The target is a PqqD family protein from Streptomyces.

Target sequence: MLTPAKRIHHATDAHGTVILDVRSATWLMLGPDVSRIWQAIVTNGTTAGLADELAIPTGRDPHAVKQGIDSLVAQWRQDGVLADPTRTPRRRWWER

Starting binder: PLERLLRGDISVRYEDLDGEPADVTVDPESVRLAADGTLSFDARLIDPNGEVRPRRVVLNLNQ

All structures and binding outcomes here are computed, and only experiments could confirm them.

The first variant changes the binder from L to P at position 17 and N to R at position 60. L17 rests against target D33, I37 and G68, while N60 only grazes target H9. The result is a predicted loss against the starting design, which stays the baseline. The variant cannot be placed reliably on the target; perhaps proline distorts the contacting loop, though either edit could be responsible.

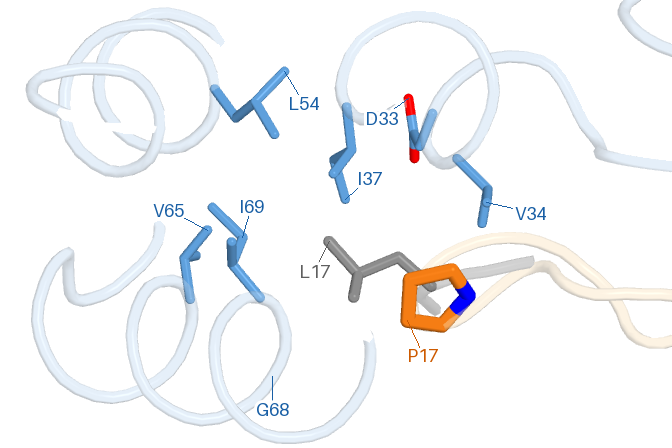
L to P at position 17 near target D33, I37 and G68, with the old side chain gray, the new one orange and target residues blue. In every panel, a dashed line is a polar contact in that particular model; only those that persist from model to model count as bonds in the text.

Next come P to N at position 1 and E to V at position 15. P1 brushes target V22. E15, on the binder's first strand, touches target L28, hydrogen-bonds to W76 and pairs its backbone with M29 and G31. This variant is far more likely to bind, by the model, and becomes the baseline. N1 bonds to the backbone of target R23, while V15 keeps the strand pairing and trades the W76 bond for contact with target L30 and V34. A compact nonpolar side chain probably suits this greasy patch better than a charge, although N1 may contribute.

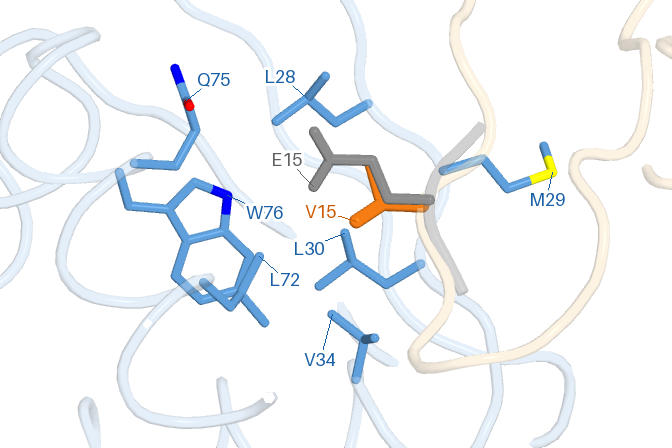
E to V at position 15 beside target L28, L30, V34 and W76.

I to A at position 10 shortens a loop residue that lies against target W27. Binding becomes less likely, by the model. A10 touches target A25 instead, and binder S11 gains a backbone bond there. In this setting, the new contacts apparently fail to make up for leaving the tryptophan ring.

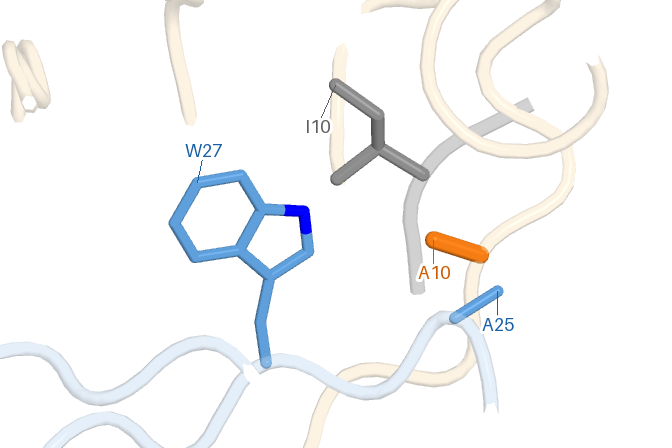
I to A at position 10 with target A25 and W27.

One variant combines V to L at position 12, R to M at 13, L to V at 17 and L to F at 59. V12 and R13 lie along target W27 to M29, L17 meets the target's helices, and L59 nestles among target H9, H10, A11, L20 and W27. A large predicted loss follows. Positions 12 and 13 lose target M29, V17 loses I37 and G68, and F59 loses W27, suggesting a poorer fit in several places.

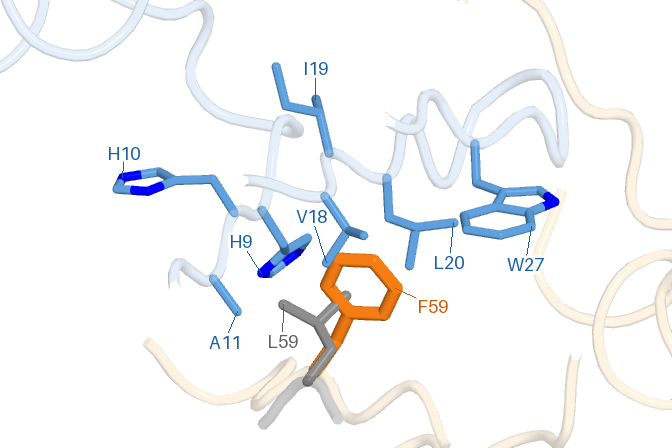
L to F at position 59 among target H9, V18, L20 and W27.

The next edits are N to M at position 1, V to Y at 15, L to V at 39 and V to F at 57. The old residues contact target R23, the L28 patch, W27 and V18, respectively. The model makes this variant much less likely to bind. Y15 reaches target L72 and F57 reaches W27 and M29, but binder V12 and V24 lose target M29. The added rings may displace their neighbors.

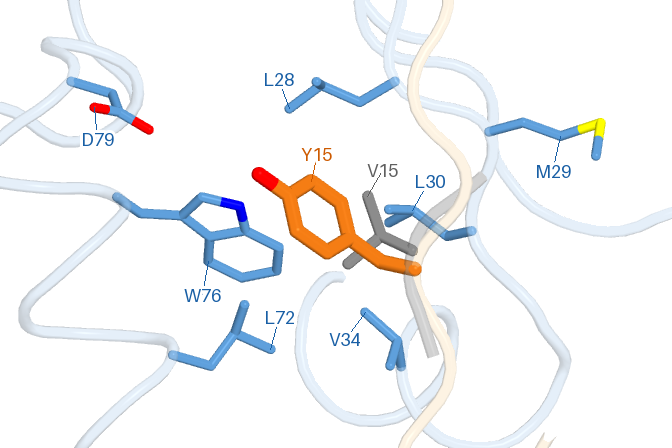
V to Y at position 15 near target L28, L30, V34 and L72.

N to V at position 1 is then joined by V to D at 15, R to Y at 55 and L to I at 59. These touch target R23, the L28 patch, H15 and M29, and the surface around L20, respectively. The predicted loss is large, and no dependable bound arrangement emerges. Burying aspartate among nonpolar residues is one plausible cause.

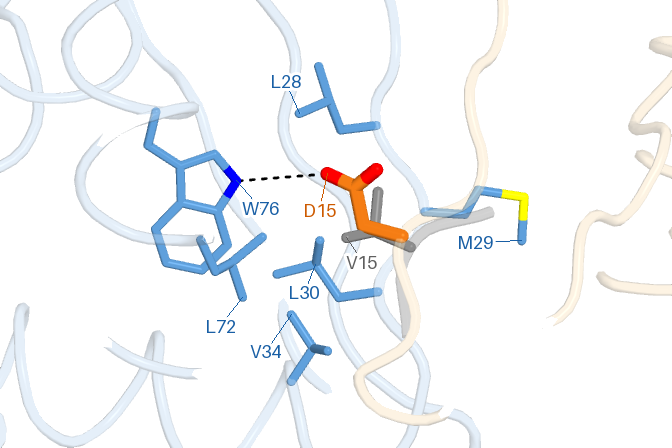
V to D at position 15 facing target L28, L30 and V34.

On the first strand, R to K at position 13 accompanies Y to L at 14. R13 pairs its backbone with target W27 and M29 and touches L28; Y14 covers target M29 and G31. Together they give a predicted loss. K13 keeps its contacts, but L14 misses target G31 and binder V24 loses target M29, which points tentatively to the missing ring.

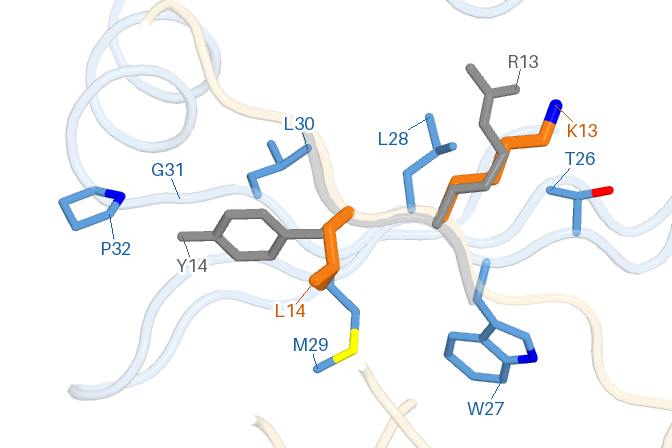
R to K at position 13 and Y to L at 14 along target W27 to G31.

Another variant carries Y to F at position 14, D to G at 16, L to A at 45 and L to Q at 59. Y14 and L45 contact target M29, D16 skims G31 and V34, and L59 sits against L20 and W27. It is far less likely to bind, by the model, with no trustworthy placement. Removing nonpolar bulk at 45 and 59 could be the reason.

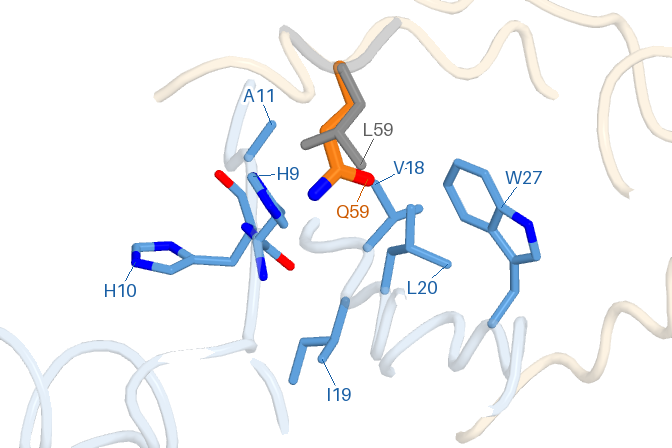
L to Q at position 59, overlaid on the baseline's pose, near target H9, L20 and W27.

S to T at position 11 comes with V to L at 15, L to K at 45 and L to R at 59. S11 hardly reaches target W27, while the others cover the L28 patch, M29 and the L20 surface. This brings a large predicted loss and leaves the complex unresolved. Positive charges at two formerly hydrophobic contacts are a likely burden.

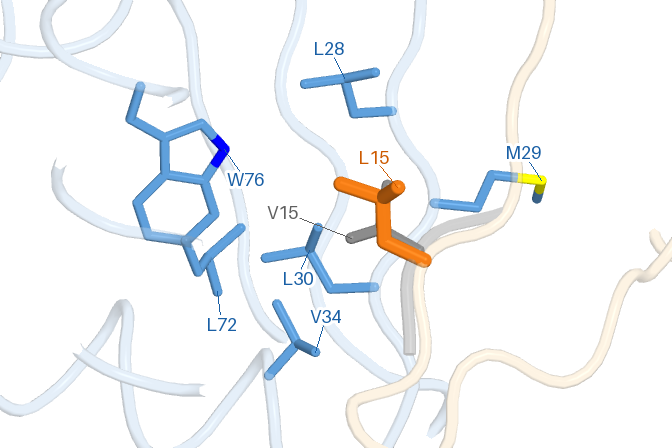
V to L at position 15 beside target L28, L30 and V34.

V to Y at position 15 now appears alone, replacing the valine against target L28, L30 and V34. By the model, binding is much less likely. Y15 keeps those partners, but binder L17 loses target G68. Tyrosine seems too bulky to fit without shifting the adjoining loop.

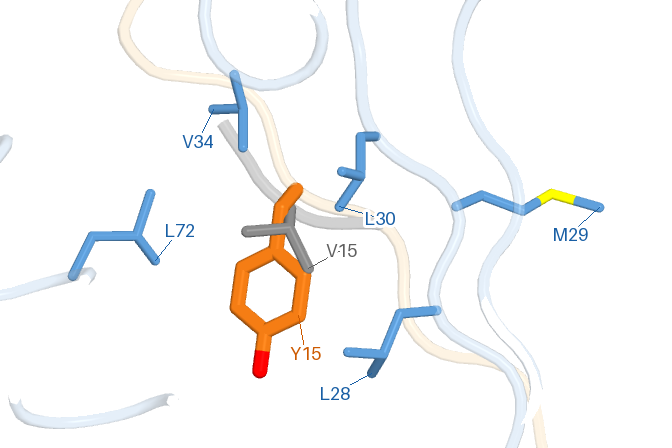
V to Y at position 15 with target L28, L30 and V34.

L to I at position 39 reshapes a fourth-strand residue that touches target W27. It yields a predicted gain and enters the baseline. I39 still meets the tryptophan, and binder L17 adds target I69. Branching nearer the backbone may favor the strand, though the contacts offer no clear explanation.

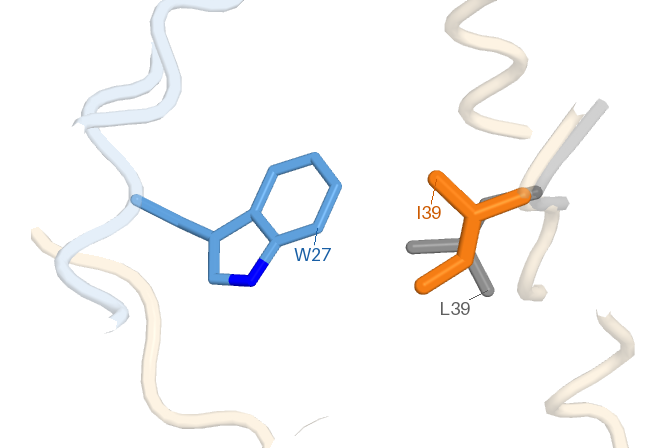
L to I at position 39 against target W27.

The following variant has V to D at position 15, L to I at 59, L to E at 61 and Q to D at 63. V15 and L59 occupy their nonpolar sites, L61 touches target H9 and bonds to it through its backbone, and Q63 grazes H9. The outcome is a large predicted loss without a credible docking. As before, aspartate at 15 is suspect but not isolated.

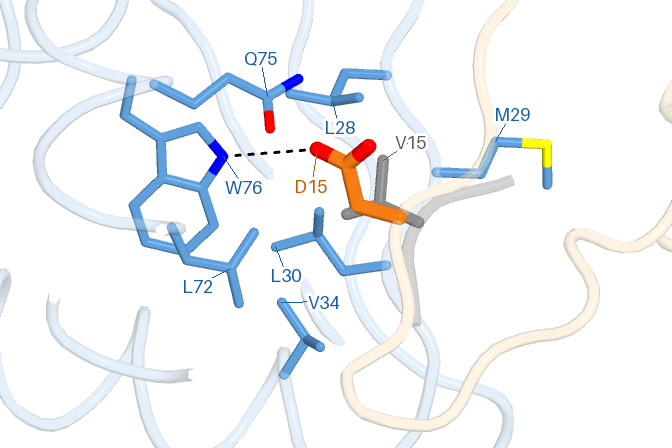
V to D at position 15 near target L28, L30, V34 and W76.

I to A at position 10 returns alongside A to P at 22, V to I at 31 and L to V at 45. I10 touches target W27; the others have no consistent target contact in this baseline. The combination is more likely to bind, by the model, and all four edits carry forward. A10 meets target A25, binder S11 pairs with target A25 and W27, and V45 touches target M29 as binder V12 lets go of it. Since A10 alone was a predicted loss, its effect probably depends on the surrounding sequence, or the other edits outweigh it.

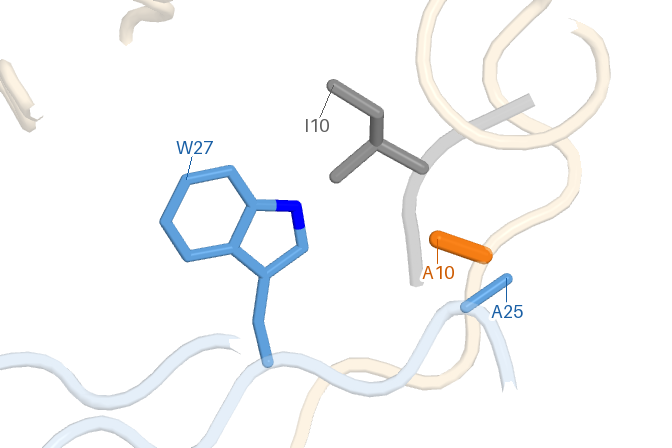
I to A at position 10 beside target A25 and W27.

Next are L to D at position 6, R to Y at 55, V to F at 57 and L to E at 61. L6 has no lasting target contact, R55 forms a salt bridge with target D13, V57 touches target V18 and W27, and L61 holds target H9. A large loss is predicted, and the binder's placement is uncertain. Tyrosine cannot keep the salt bridge, which may be part of the cost.

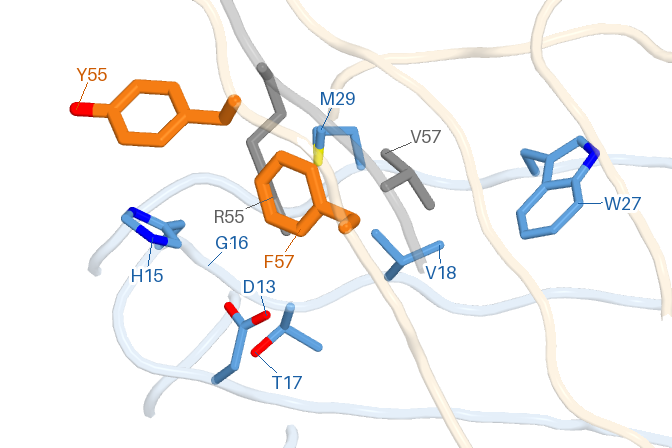
V to F at position 57 and R to Y at 55 near target D13, H15, V18 and W27.

R to M at position 13 is paired with L to Y at 61, replacing residues that contact target W27 to M29 and target H9, respectively. The pair is far less likely to bind, by the model. Both new residues retain their partners and only binder V45 loses target M29, so the contacts leave the size of the drop unexplained.

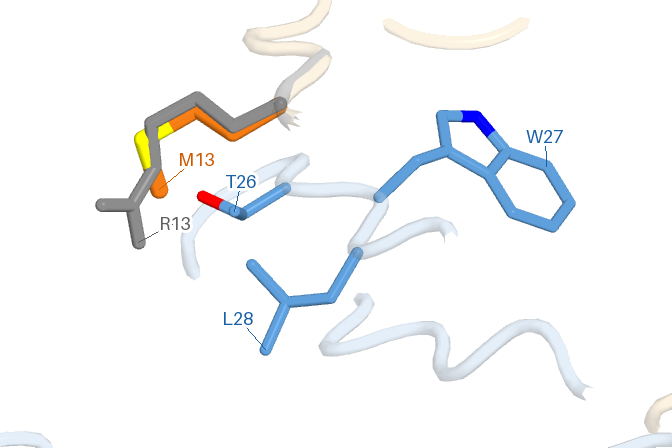
R to M at position 13 beside target T26, W27 and L28.

I to F at position 39 comes with R to Q at 55. I39 touches target W27, while R55 bridges to target D13 and lies against H15 and M29. This is a predicted loss. F39 stays on the tryptophan, but Q55 keeps only M29, around which the packing rearranges. The lost charge pair is a reasonable suspect, though the larger F39 may also matter.

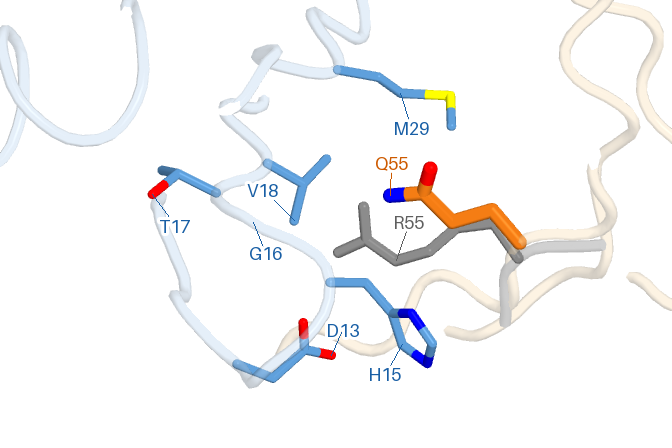
R to Q at position 55 with target D13, H15 and M29.

R to Q at position 13 removes a charge from the residue that pairs with target W27 and M29 and touches L28. Predicted binding is essentially unchanged, and the baseline keeps arginine. Q13 makes the same contacts, suggesting that the backbone matters more here than the charge.

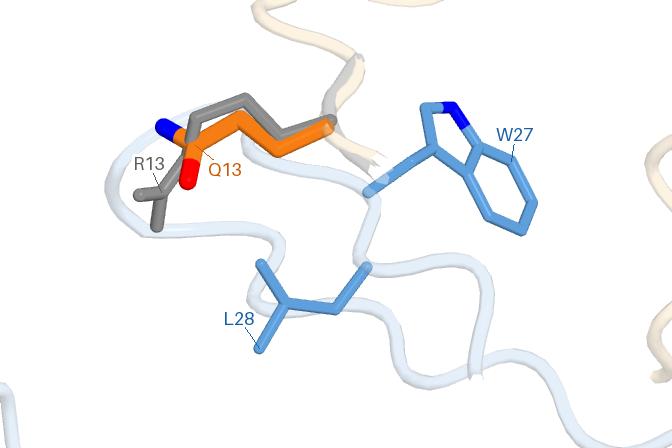
R to Q at position 13 next to target W27 and L28.

A further variant makes N to M at position 1, L to W at 5, V to G at 12 and R to H at 56. N1 bonds to the backbone of target V22, L5 touches target L20, V22 and A25, V12 rests on target W27, and R56 skims target D13. The model predicts a large loss. W5 reaches target W27, but G12 scarcely does, binder I39 and V57 lose it, and M1 drifts out of steady contact. Glycine may loosen the strand while the new ring disturbs the packing.

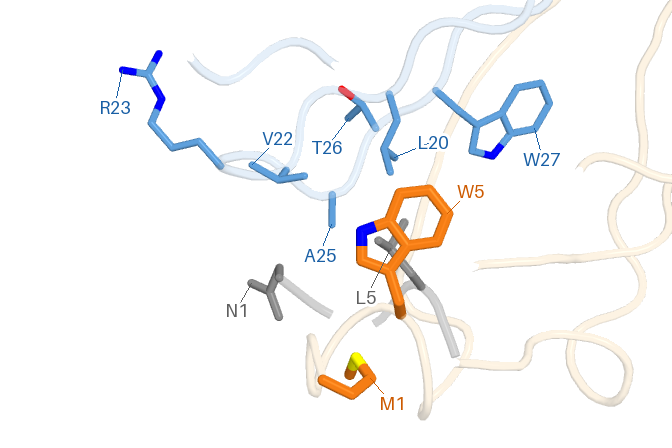
L to W at position 5 and N to M at 1 near target L20, V22, A25 and W27.

The best design overall carries P to N at position 1, I to A at 10, E to V at 15, A to P at 22, V to I at 31, L to I at 39 and L to V at 45. It is far more likely to bind than the start, by the model, and its interface is predicted with confidence.

Final binder: NLERLLRGDASVRYVDLDGEPPDVTVDPESIRLAADGTISFDARVIDPNGEVRPRRVVLNLNQ

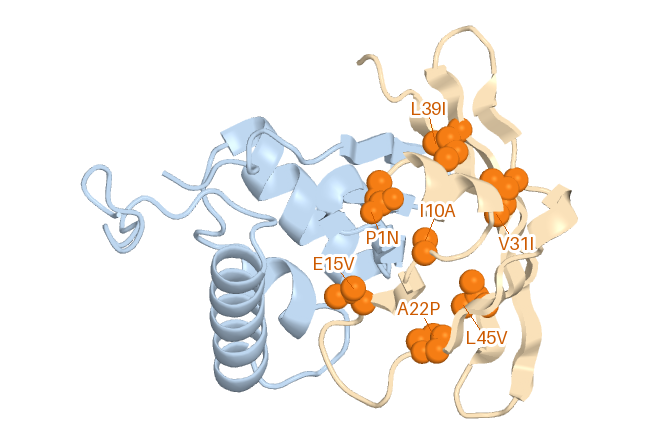
The final complex, with the target pale blue, the binder pale orange and side chains that differ from the start as orange spheres.

The predictions favor a binder whose residues 11 to 15 pair backbone to backbone with target A25 to G31. At binder position 15 they prefer compact, nonpolar valine against target L28, L30 and V34, while position 13 accepts arginine or glutamine. They also favor hydrophobic cover for target W27, from binder V12, I39, F41, V57 and L59, and for target M29, from binder Y14, V24 and V45. Isoleucine is preferred over leucine at 39.

Binder L17 against the target's helices, R55 opposite target D13, L59 beside target L20 and L61 on target H9 all look worth keeping, although each was changed only alongside other edits. The clearest thing to avoid is tyrosine at 15. With less certainty, the predictions also disfavor charges at 15, 45 and 59, glycine in the pairing strand, and extra aromatic rings crowded around target W27.